Side-chain swaps in a nanobody designed against an RyR domain protein

The target was an RyR domain protein, with the sequence: MDTNERRAIFVYEGARLHATYLKCPVVPTPWDEREGDFKEQFVELISNLISGKRKFQDFEEAHDSWVKKYLEMGWRYGEKYDPANRIHPDLVPYEELDPREKVKDEVFLRLVEIAKDCIW

The starting nanobody, numbered sequentially along its chain, was: QVQLQESGGGLVQAGGSLRLSCAASGNIRRFFELGWYRQAPGKEREFVAAILGPSKLYYADSVKGRFTISRDNAKNTVYLQMNSLKPEDTAVYYCASSPIDYWGQGTQVTVSS

None of these binders was made or assayed, and all structures and binding effects are predictions.

1. I read F32→V, in the binder's CDR1, as a predicted gain for binding. Phenylalanine had made no lasting contact, whereas valine rested against the target's Y77. The binder's neighbouring E33 also gained a salt bridge to the target's R76 and a hydrogen bond to the Y77 backbone, suggesting that the smaller side chain let the loop settle. This variant became the parent sequence.

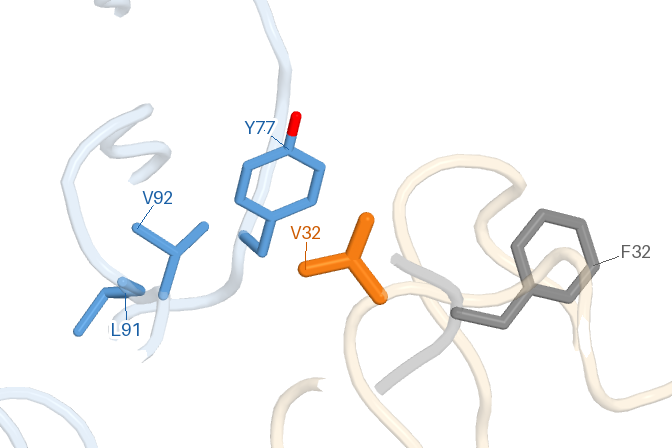
F32→V beside the target's Y77, L91 and V92, with the old side chain in gray, the new in orange and the target's residues in blue. Each close-up shows one of several predicted models, with close polar atoms joined by dashes; the text counts only contacts that most of the models share.

2. L52→F, in CDR2, was a probable severe impairment. Leucine had lain against the target's hydrophobic L91, V92 and P93, but the variant could not be placed reliably. The rigid ring was perhaps too bulky for this patch, and leucine stayed.

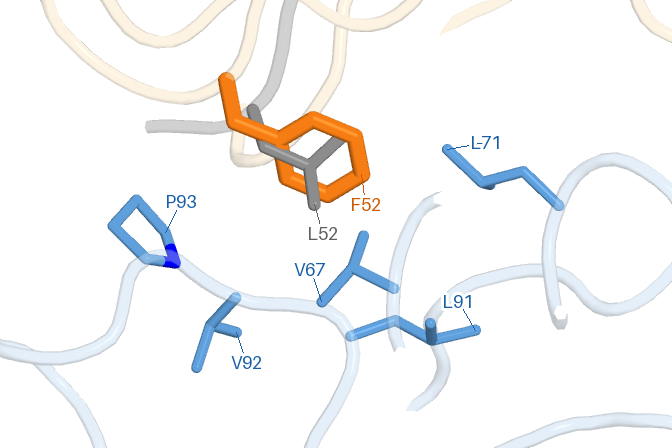
L52→F among the target's V67, L71, L91, V92 and P93.

3. For predicted binding, V32→N was inconsequential. Asparagine met the target's Y77 as valine had, so compactness may have mattered more here than hydrophobicity. The parent sequence kept valine.

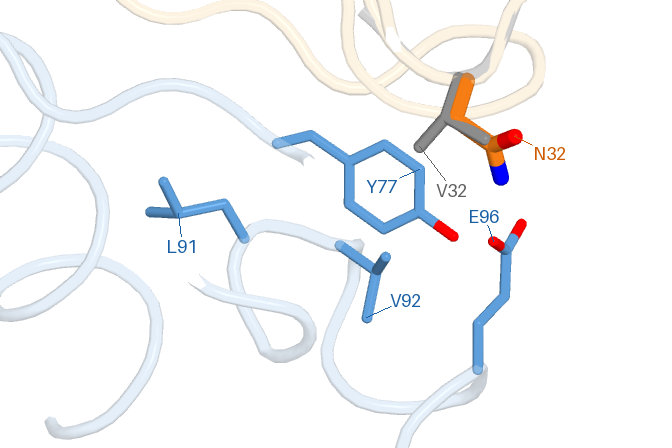
V32→N near the target's Y77, L91, V92 and E96.

4. The modelled interaction of the Y58→V variant was far weaker than that of the parent sequence. This CDR2 tyrosine had hydrogen-bonded to the target's D64 and lain along the helix bearing D64, V67, K68 and L71. Valine offers neither the hydroxyl nor the broad ring, which may explain why no dependable binding mode emerged. Tyrosine was retained.

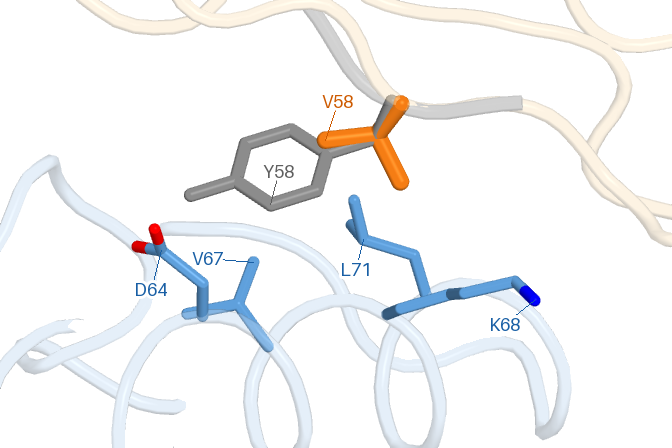
Y58→V against the target's D64, V67, K68 and L71.

5. The computed affinity of the Y59→Q variant came out about even with the parent sequence. Both side chains at this CDR2 position only grazed the target's K68 and E72, leaving little to gain or lose. The swap was not adopted.

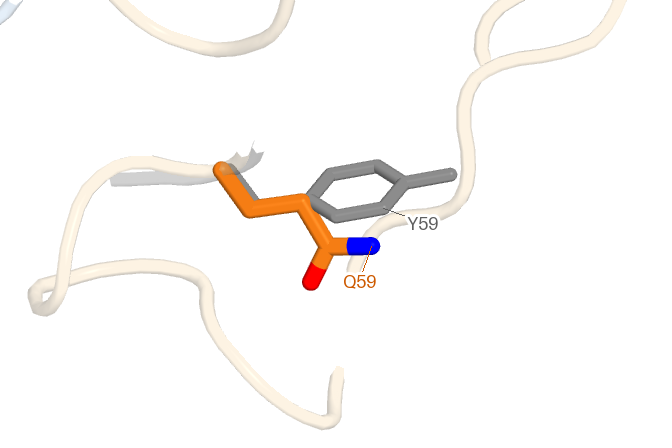
Y59→Q, with no target residue close enough to be drawn.

6. I took V32→T and E33→A, made together in CDR1, as a large predicted loss. The variant had no trustworthy placement. Threonine resembles the valine that had touched the target's Y77, whereas alanine cannot reproduce glutamate's bonds to R76 and the Y77 backbone. The second swap was thus the likelier cause, although the pairing could not establish this. Both were discarded.

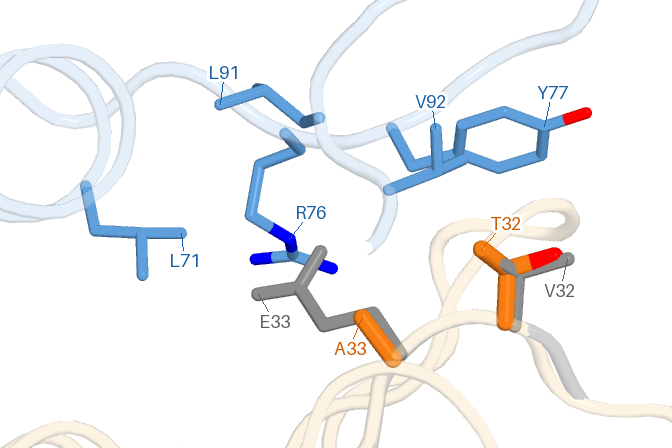
V32→T and E33→A near the target's L71, R76, Y77, L91 and V92.

7. E33→R probably impaired binding greatly, and glutamate stayed. The swap replaced the acidic partner of the target's R76 with another positive charge. No convincing complex resulted, consistent with repulsion where there had been a salt bridge.

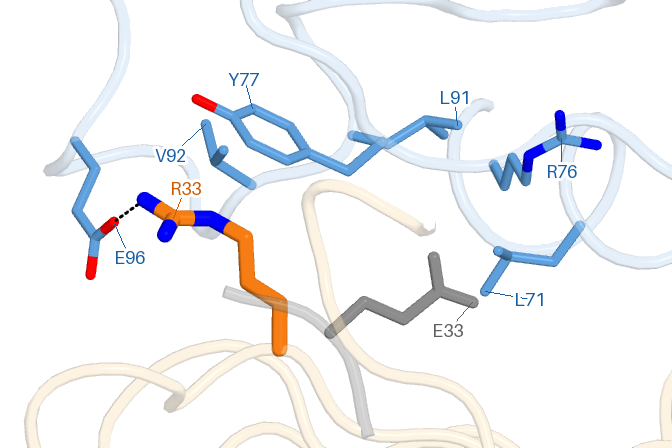
E33→R with the target's R76, Y77 and surrounding residues.

8. For binding to the target, E33→D was predicted to be very harmful. Aspartate preserved the charge, yet the variant's position was left uncertain. Being one methylene shorter, it may have been unable to reach both the target's R76 and the Y77 backbone. It was not kept.

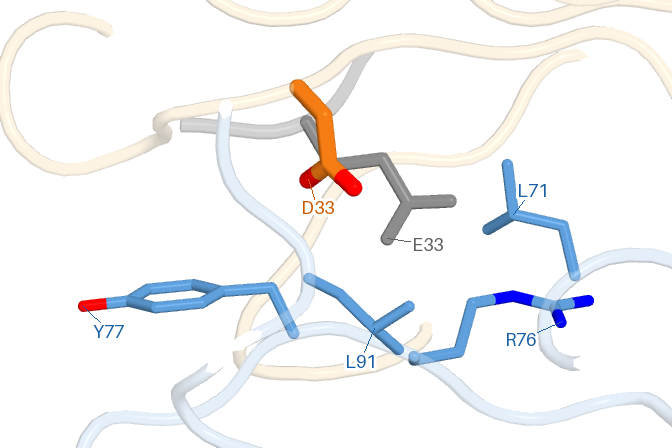
E33→D near the target's L71, R76, Y77 and L91.

9. The E33→W variant lost predicted strength against the parent sequence and was dropped. Tryptophan leaned on the target's L71 and R76, giving up glutamate's polar bonds. The binder also lost hydrogen bonds from Y37 to the target's R76 and from the D61 backbone to its E72, along with L52's contact with its L91. The ring's packing may have softened the loss relative to arginine and aspartate, but did not replace glutamate.

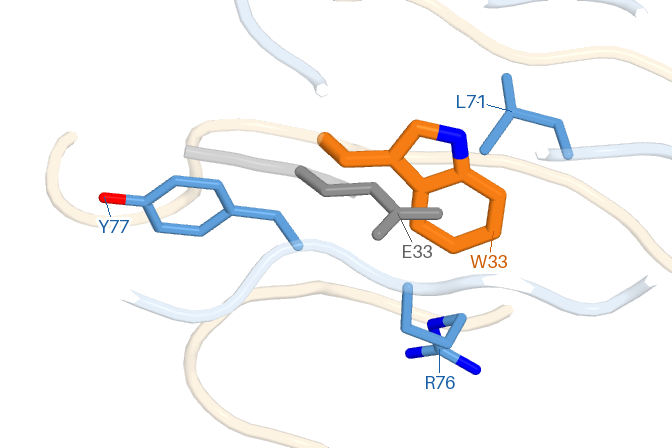
E33→W beside the target's L71, R76 and Y77.

10. In expected affinity, P99→Y, in CDR3, came out behind the parent sequence. Proline had sat against the target's Y77, whereas tyrosine found no stable contact, and the binder's S98 lost its hydrogen bond to the target's R76. Proline, which was retained, may have held the loop in a suitable shape.

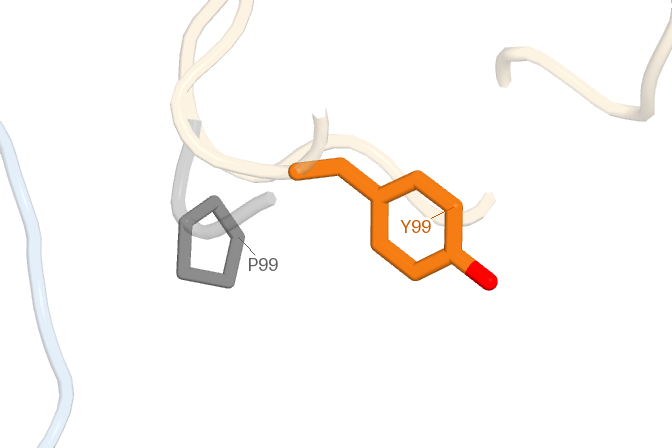
P99→Y, with the old binder laid onto the new pose and no target residue close enough to be drawn.

11. I regarded Y59→F as neutral for predicted binding. Without the hydroxyl, the residue still only brushed the target's K68 and E72. As with glutamine, this suggested a peripheral position, and the parent sequence was unchanged.

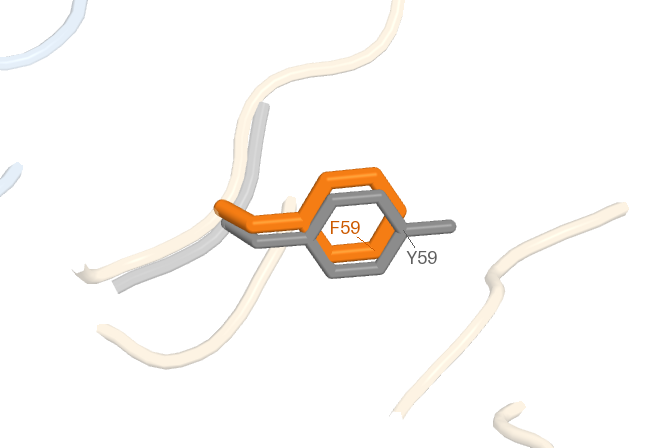
Y59→F, with no target residue near enough to appear.

12. R29→S in CDR1, combined with G53→A in CDR2, was a probable improvement. Position 29 held no persistent contact before or after, and position 53 remained at the fringe of the target's P93 and E96. The binder's P54, however, now pressed against the target's E96. Alanine may have stiffened CDR2, but neither swap was tried alone, so neither could be credited. Both entered the parent sequence.

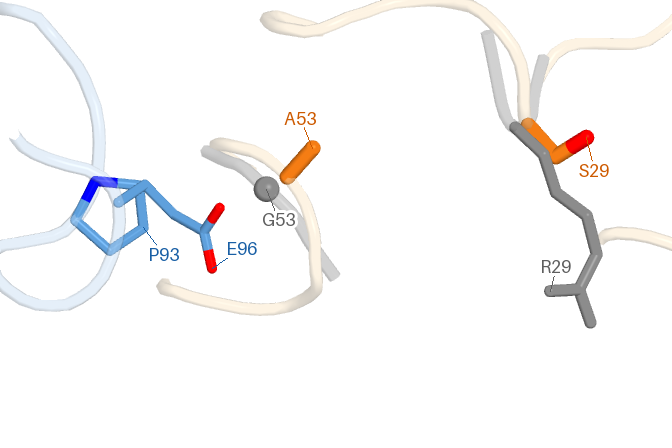
G53→A and R29→S, with the target's P93 and E96.

13. For modelled binding, L52→E was highly detrimental, and leucine again stayed. The variant had no credible docking, plausibly because a carboxylate is costly to bury against the target's L91, V92 and P93. Together with the phenylalanine result, this implied that both shape and hydrophobicity mattered.

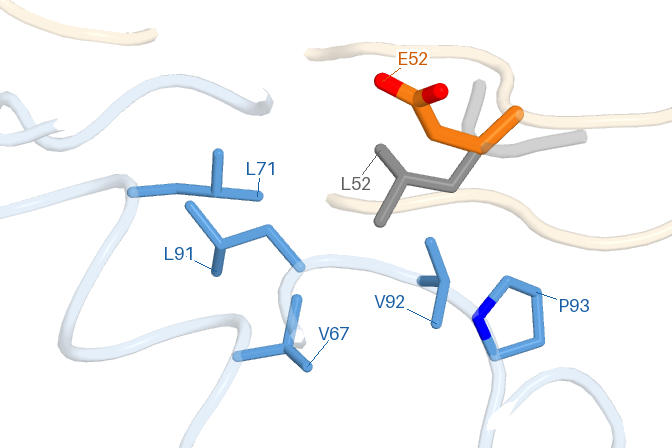
L52→E laid onto the earlier design's pose, among the target's V67, L71, L91, V92 and P93.

14. The variant carrying A50→K and K56→R, both in CDR2, was predicted to interact far more weakly than the parent sequence. Alanine had scarcely reached the target's L71, while K56 had formed salt bridges with its E60 and D64 and rested on its P93. The variant could not be positioned with confidence. A long, charged residue may have crowded position 50, or arginine may have fitted the acidic site poorly. The effects could not be separated, and neither swap was kept.

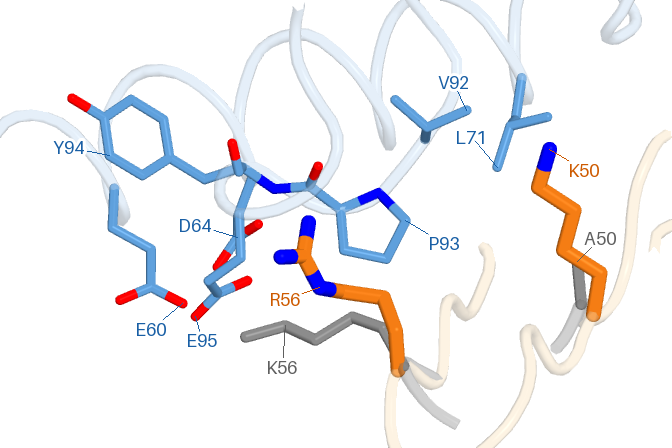
K56→R and A50→K laid onto the earlier design's pose, near the target's E60, D64, L71 and P93.

15. The computed affinity of the P99→M variant fell below that of the parent sequence. Like tyrosine, methionine failed to maintain proline's contact with the target's Y77. The hydrogen bond from the binder's S98 moved from the target's R76 to the Y77 backbone, while the binder's E33 lost its bond to that backbone and its D101 lost a salt bridge to R76. This again pointed to a loop-shaping role for proline, which stayed.

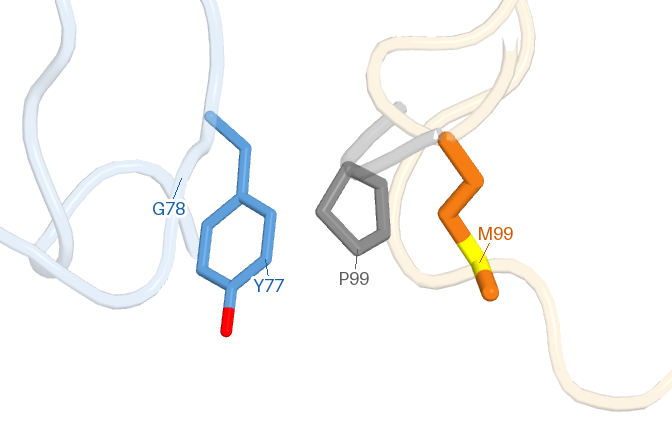
P99→M near the target's Y77 and G78.

16. I counted I100→P, in CDR3, as a predicted gain. Isoleucine had made no consistent contact, whereas proline nestled against the target's R76 and I87 and hydrogen-bonded to R76 through its backbone. The binder's E33 added packing on R76, although S98 lost its hydrogen bond there. Consecutive prolines may have fixed the loop in a favorable conformation, and the swap was adopted.

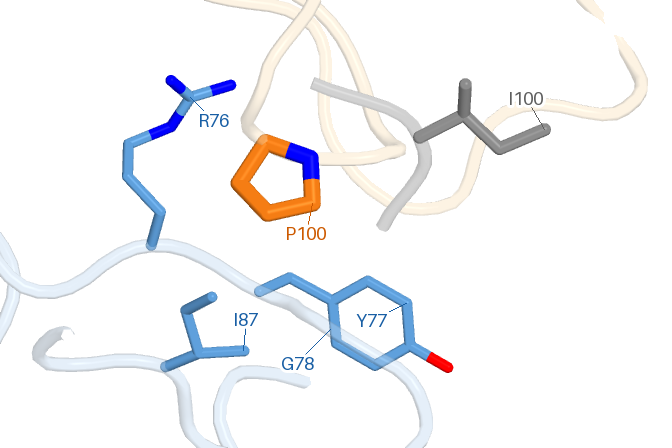
I100→P, with the old binder laid onto the new pose, beside the target's R76, Y77, G78 and I87.

The best design overall carried R29→S, F32→V, G53→A and I100→P. It was predicted to bind far better than the starting nanobody, with moderate confidence in the modelled interface.

Its sequence was: QVQLQESGGGLVQAGGSLRLSCAASGNISRFVELGWYRQAPGKEREFVAAILAPSKLYYADSVKGRFTISRDNAKNTVYLQMNSLKPEDTAVYYCASSPPDYWGQGTQVTVSS

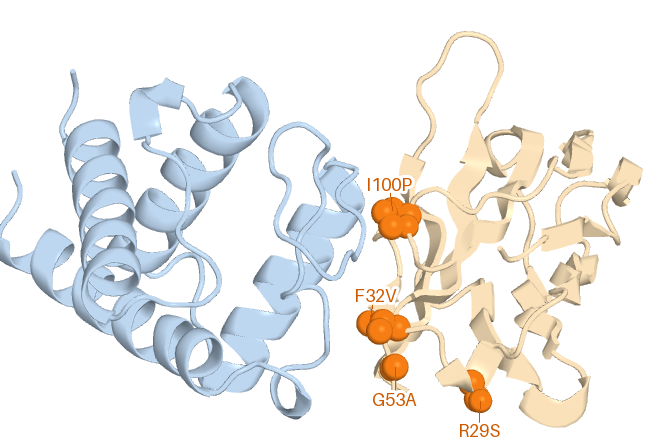
The final complex, with the target in pale blue, the binder in pale orange and side chains differing from the start as orange spheres.

The predictions favored a binder that enclosed the target's R76 and Y77 with a compact residue at position 32, glutamate at 33 and prolines at 99 and 100, supported by Y37, S97, S98 and W103. They also favored leucine at 52 for the target's L91–P93 patch and tyrosine at 58 for the helix around its D64. The binder's K56 and D61 supplied complementary charges to the target's E60/D64 and K68, respectively, and F47 covered its L71 and E72, although none of these was varied alone. Position 59 tolerated change. The predictions argued against phenylalanine at 32, a shorter acid, positive charge or large ring at 33, an aromatic or acidic residue at 52, a small residue at 58, and replacing proline at 99.